# A nanobody interface on a helix-turn-helix DNA binding domain protein

A histidine sat in the middle of the site studied on this helix-turn-helix DNA binding domain protein, flanked by leucines and an alanine on one side and a tyrosine-lined patch on the other. Nothing was tested at the bench, and all structures and effects on binding were computed.

Target sequence: MTTITARPLHVIADEIKRDWAKPYYGAVPYLDAMAALGDIDERYGCDSAESIVLHFLANSGTWRGAVARRIKKELTEILG

Starting nanobody: EVQLVESGGGVVQPGGSLRLSCAASGFDVRFSGLYWYRQAAGIERELIASITYRGKTSYVDSVKGRFTISRDNSENTMYLQMNSLRAEDTGLYYCAKEGPPPSFRPSDPEGALYWGQGTLVTVSS

Modelled complex:
Amino acid sequence: MTTITARPLHVIADEIKRDWAKPYYGAVPYLDAMAALGDIDERYGCDSAESIVLHFLANSGTWRGAVARRIKKELTEILG
Amino acid sequence: EVQLVESGGGVVQPGGSLRLSCAASGFDVRFSGLYWYRQAAGIERELIASITYRGKTSYVDSVKGRFTISRDNSENTMYLQMNSLRAEDTGLYYCAKEGPPPSFRPSDPEGALYWGQGTLVTVSS
Repeated sequence: MTTITARPLHVIADEIKRDWAKPYYGAVPYLDAMAALGDIDERYGCDSAESIVLHFLANSGTWRGAVARRIKKELTEILG
Repeated sequence: EVQLVESGGGVVQPGGSLRLSCAASGFDVRFSGLYWYRQAAGIERELIASITYRGKTSYVDSVKGRFTISRDNSENTMYLQMNSLRAEDTGLYYCAKEGPPPSFRPSDPEGALYWGQGTLVTVSS
């Protein structure tokens, strides 16, 4: 176990927005929702943060590069 | 644009096997719930198999032990392996993908599925 916890989802979302300048339109609602979330156990309305992250990842196929690979791995690890 | 295209249907004798494919585009199958449904003539479409993003599978009793759902993330494709086919397995087989979550469909609170066009399976002697 490390002393470093997972980054908050809104921090991750800000980095995504900086790297993915023109996000695929299908990912945008989930990216915006992540910007309102902290940890994976939170809820966004009647949906879990887990569901939001999954839908973002499902729509992120055109987001490529070293930052994209790192963050997709980070999000996948957060999902467990 | 989400698209699902089924293939692999055909005519087979009882006891035979078929493998159905569902080629997906517009989303990543790795992170989506995926389903197989079938529809016999005069009957409502029936869920028969599902796979979660974690890879956990579920089946209705009538196909357990005979059908296997799987996916190939590198090909972005889902499969249904059907063994020991029976006459009652005849029907139109659809693949489906989970729809947007409820918070993202306020005018339609039911989760709508995305559907393929179907592939026909006929089991006949």

Numbering ran sequentially along each chain, not by an antibody scheme. Initially, the binder's CDR1 loop lay against target Leu54, Leu57 and Ala58, CDR2 engaged target Glu50, and CDR3 stretched from the histidine, His55, to target Tyr30 and Tyr44. Each candidate carried one change and was compared with the current lead, the best design up to that point.

## The Leu54 helix face and the CDR3 loop

When Phe31Pro was introduced into the binder, predicted binding weakened greatly. In CDR1, Phe31 had rested on target Leu54, Leu57 and Ala58, whereas the proline variant could not be placed reliably. Proline probably covered too little of this nonpolar surface, and may also have distorted the loop.

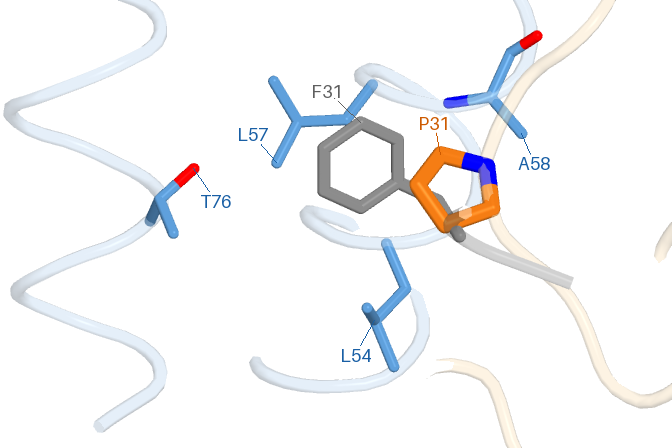
Phe31Pro laid onto the earlier pose, with the old side chain in gray, the new one in orange and target Leu54, Leu57, Ala58 and Thr76 in blue. These views use one predicted model apiece and draw its polar contacts as dashes; the description keeps to bonds found in a majority of the models.

The predicted outcome of Gly99Thr was a loss of affinity. This CDR3 glycine had only grazed target His55, and with threonine the binder's position became uncertain. So faint a contact explained little, although glycine may have allowed a backbone shape that a branched residue resisted.

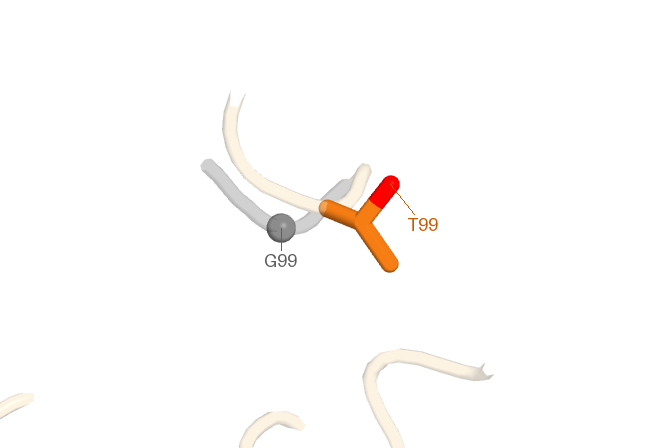
Gly99Thr, with no target residue near enough to be drawn.

Once it carried Phe104Tyr, the binder was expected to hold the target more loosely. Phe104 of CDR3 had nestled among target Pro29, Tyr30, Ala33, Tyr44 and Ile52, and no dependable arrangement emerged for tyrosine. The added hydroxyl presumably lacked either room or a hydrogen-bond partner in this largely nonpolar pocket.

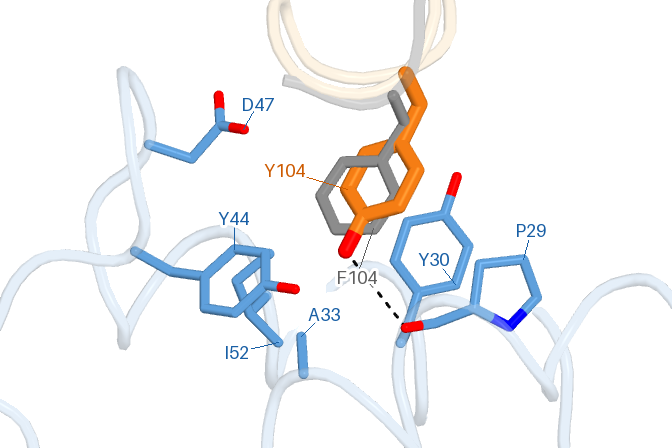
Phe104Tyr among target Pro29, Tyr30, Ala33, Tyr44, Asp47 and Ile52.

According to the model, Pro101Gly likely diminished binding by a wide margin. The proline ring in CDR3 had lain against target Tyr30, Asp47 and His55, while the glycine variant had no well-defined fit. Removing the ring plausibly cost both contact surface and loop stiffness.

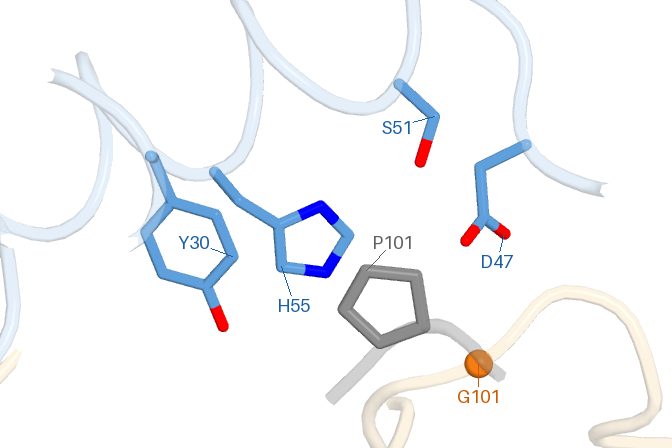
Pro101Gly laid onto the earlier pose, beside target Tyr30, Asp47, Ser51 and His55.

For predicted binding, Phe31Ile was strongly detrimental. The ring's packing against target Leu54, Leu57 and Ala58 gave way to an uncertain placement. Since isoleucine is also hydrophobic, the result suggested that side-chain size or shape mattered here.

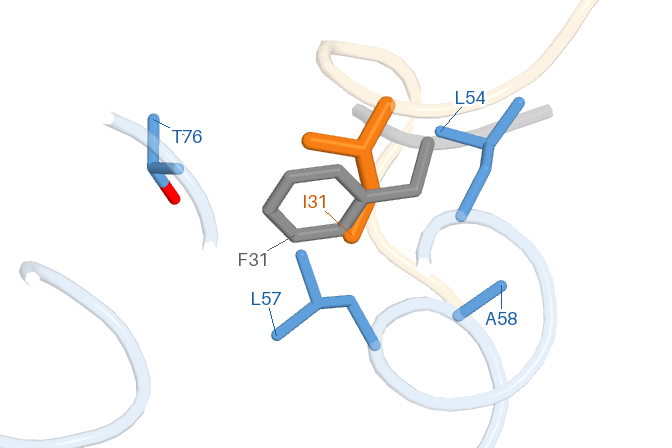
Phe31Ile beside target Leu54, Leu57, Ala58 and Thr76.

With Glu98Ser introduced, computed binding fell sharply. Glu98 of CDR3 had merely brushed target His55, yet the serine variant yielded no trustworthy complex. The contacts did not account for so large a loss, though the glutamate may have supported the loop or offered a favorable charge near the histidine.

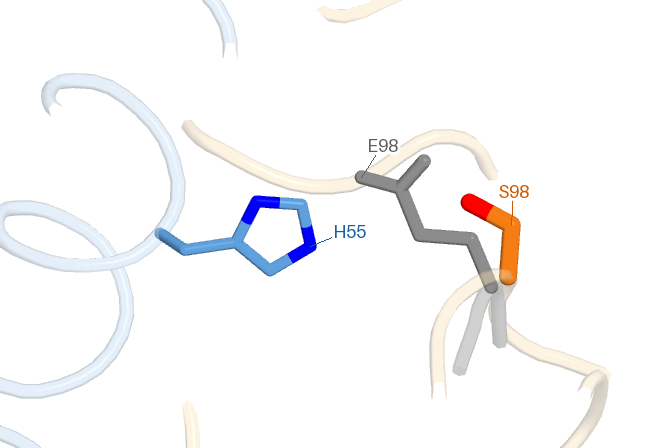
Glu98Ser laid onto the earlier pose, next to target His55.

For Glu110Ser, the prediction was essentially no change in affinity. Neither residue at this CDR3 position made lasting contact with the target, which probably explained the indifference. The starting design remained the current lead.

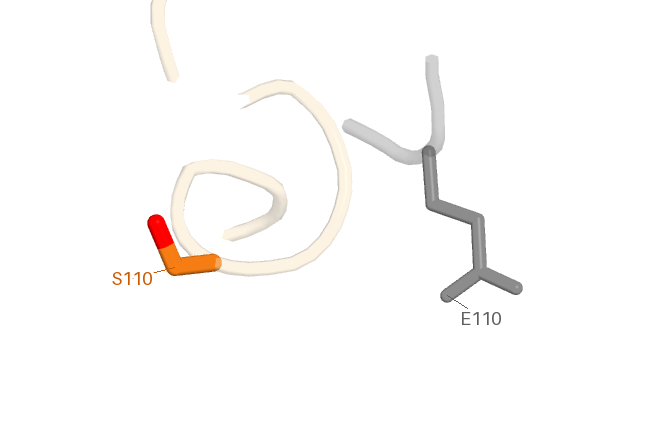
Glu110Ser, with the old binder laid onto the new pose and no target residue close enough to show.

## CDR1 around target Ala58

Once Phe31Tyr was in place, the binder was predicted to grip the target more tightly. Tyrosine kept the ring's contacts with target Leu54, Leu57 and Ala58 and also reached Thr76. Unlike position 104, this position apparently had room for a hydroxyl, and the longer reach may have supplied the gain. This candidate became the current lead.

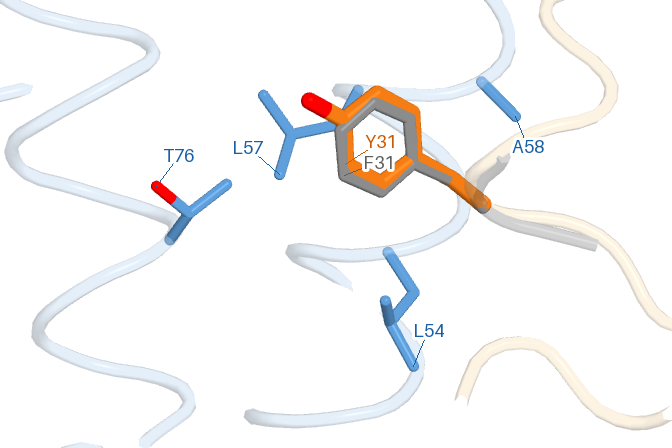
Phe31Tyr beside target Leu54, Leu57, Ala58 and Thr76.

By the model's account, Ser32Leu likely enhanced binding greatly. Serine had scarcely met target Ala58, whereas leucine pressed against both Ala58 and His55, probably filling vacant space with nonpolar surface. Elsewhere, binder Tyr53 gained contact with target Leu79, and binder Glu98 settled against target His55. Binder Tyr31 lost its contact with target Thr76, and binder Arg54 its hydrogen bond to the backbone of target Gly80. The change was carried forward alongside Tyr31.

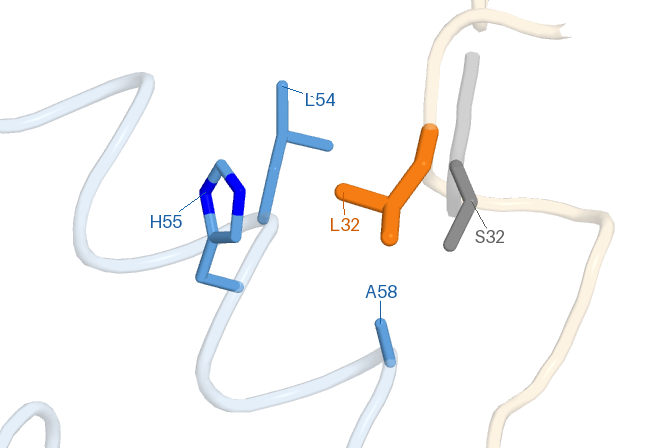
Ser32Leu beside target Leu54, His55 and Ala58.

For binding to the target, Phe27Gln was computed to be beneficial. Phenylalanine had only skimmed target Ala58, while glutamine formed a hydrogen bond with target Asn59. An amide with a polar partner seemed to suit this spot better than a little-used ring. Gln27 joined Tyr31 and Leu32 in the current lead.

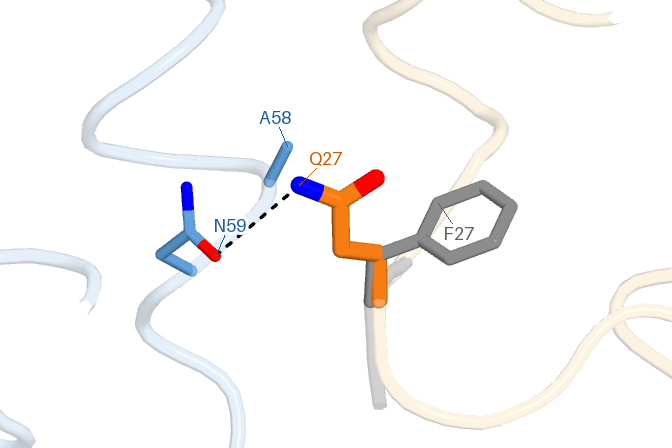
Phe27Gln beside target Ala58 and Asn59.

## The His55 helix and the Asp47 loop

When Pro101Asn was introduced into the current lead, modelled binding weakened. Asparagine retained the contacts with target Tyr30, Asp47 and His55, added hydrogen bonds to Ser51 and His55, and bonded to Tyr30 through its backbone. However, binder Phe104 lost contact with target Ala33. The new bonds may not have repaid the cost of stripping water from the amide and giving up proline's rigidity, and the change was discarded.

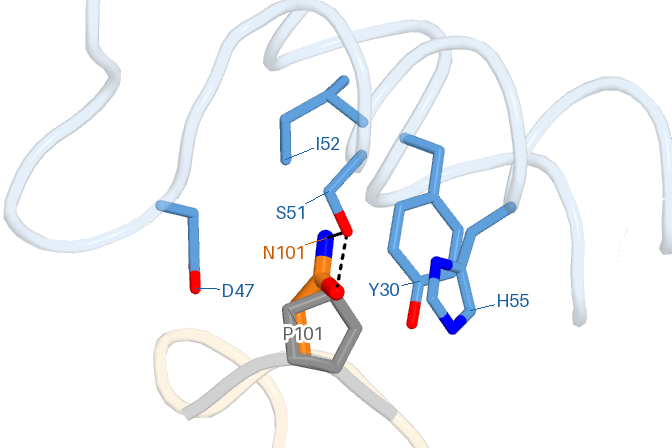
Pro101Asn among target Tyr30, Asp47, Ser51, Ile52 and His55.

The predicted result of Tyr31Ile was a large loss of affinity. Tyrosine had covered target Leu54, Leu57 and Ala58, and with isoleucine the binder again lacked a reliable placement. Leu32 and Gln27 nearby evidently could not make up for the missing ring.

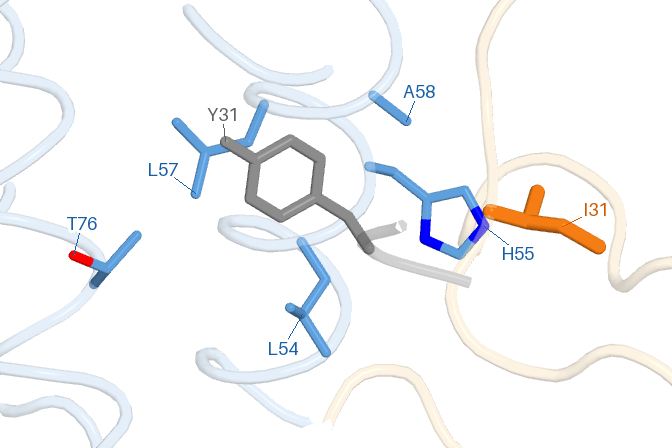
Tyr31Ile laid onto the earlier pose, beside target Leu54, His55, Leu57, Ala58 and Thr76.

Once given Asp28Trp, the binder was expected to bind far more loosely. At this CDR1 position, both residues leaned on target Ala58 and made a backbone-to-backbone hydrogen bond with it, so the contacts left the loss unexplained. Aspartate's charge or small size may have helped to maintain the loop's shape.

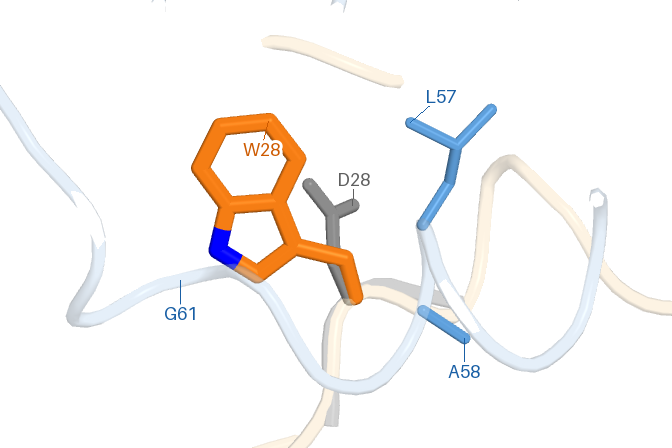
Asp28Trp beside target Leu57, Ala58 and Gly61.

Judging from the model, Tyr31Leu likely reduced binding severely. The aromatic contact with target Leu54, Leu57 and Ala58 was removed, and no convincing complex took its place. Leucine branches farther from the backbone than isoleucine, so their shared outcome pointed to the absent ring more than to the site of branching.

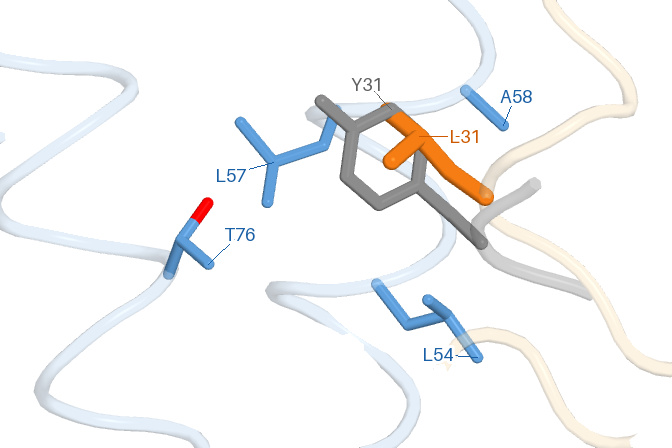
Tyr31Leu beside target Leu54, Leu57, Ala58 and Thr76.

For predicted binding, Pro102Leu was roughly neutral. Leucine preserved this CDR3 position's contact with target Cys46 and added a hydrogen bond from its backbone to target Asp47. That bond may have offset some lost rigidity. With no clear advantage to the change, the current lead kept its proline.

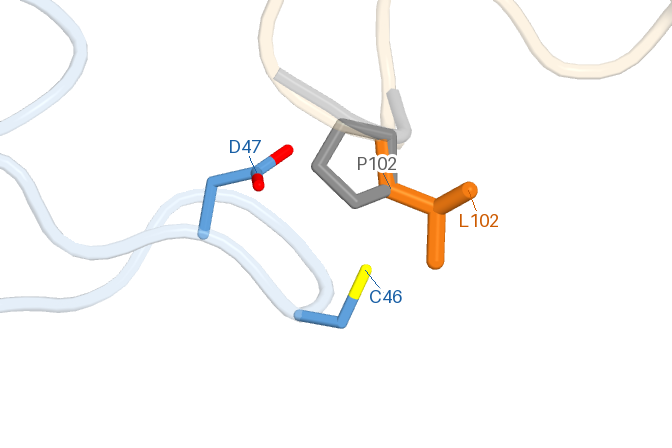
Pro102Leu beside target Cys46 and Asp47.

With Tyr31Lys introduced, computed binding dropped steeply. Whereas tyrosine had lain across target Leu54, Leu57 and Ala58, the lysine variant could not be positioned with any certainty. A flexible, charged chain was probably a poor substitute for a flat ring on this nonpolar face, and Tyr31 was retained.

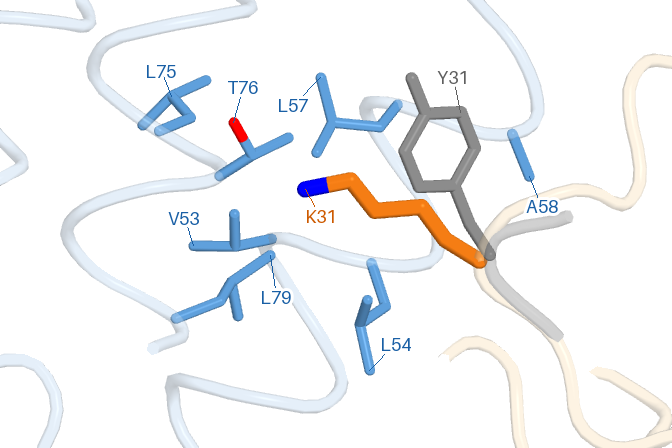
Tyr31Lys laid onto the earlier pose, near target residues including Leu54, Leu57, Ala58 and Thr76.

## The interface as a whole

The best design combined Phe27Gln, Phe31Tyr and Ser32Leu, all in CDR1. It was predicted to bind far better than the starting nanobody, and its interface was modelled with confidence.

Final nanobody: EVQLVESGGGVVQPGGSLRLSCAASGQDVRYLGLYWYRQAAGIERELIASITYRGKTSYVDSVKGRFTISRDNSENTMYLQMNSLRAEDTGLYYCAKEGPPPSFRPSDPEGALYWGQGTLVTVSS

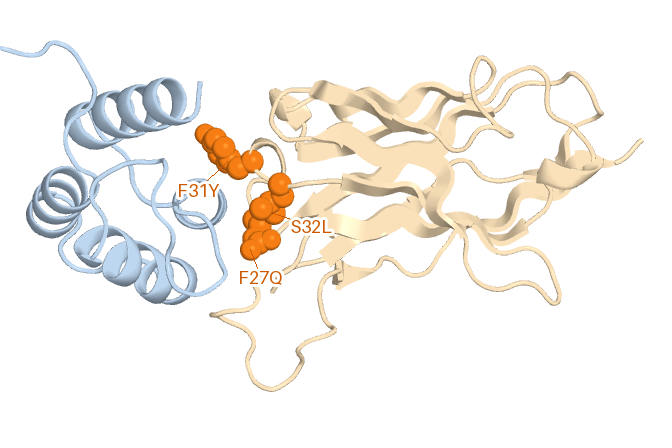
The final complex, with the target in pale blue, the binder in pale orange and side chains that differ from the start as orange spheres.

In CDR1, the predictions favored an aromatic ring at position 31 over target Leu54, Leu57 and Ala58, with tyrosine ahead of phenylalanine. They also favored a nonpolar leucine at 32 against target His55 and Ala58, a hydrogen-bonding glutamine at 27 facing target Asn59, and aspartate over bulky tryptophan at 28.

In CDR3, they favored keeping Glu98, Gly99 and Pro101 around target His55, to which the Gly99 backbone was hydrogen-bonded in the final complex, and Phe104 in the pocket by target Tyr30 and Tyr44. Positions 102 and 110 each tolerated the one replacement tried.

Other binder residues contributed contacts but were never varied, so their preferences remained unknown. Ser103 hydrogen-bonded to target Asp47, and Tyr53 rested on target Leu54 and Leu79. Arg54 formed a salt bridge with target Glu50 and bonded to the backbone of target Leu79 and, once more in the final model, Gly80.

The predictions argued against proline, aliphatic or lysine side chains at binder position 31, a hydroxyl on the ring at 104, serine at 98, threonine at 99, and giving up Pro101 even for extra hydrogen bonds. Overall, they favored a binder that preserved the core of CDR3 and fitted CDR1 more closely to the target's helix.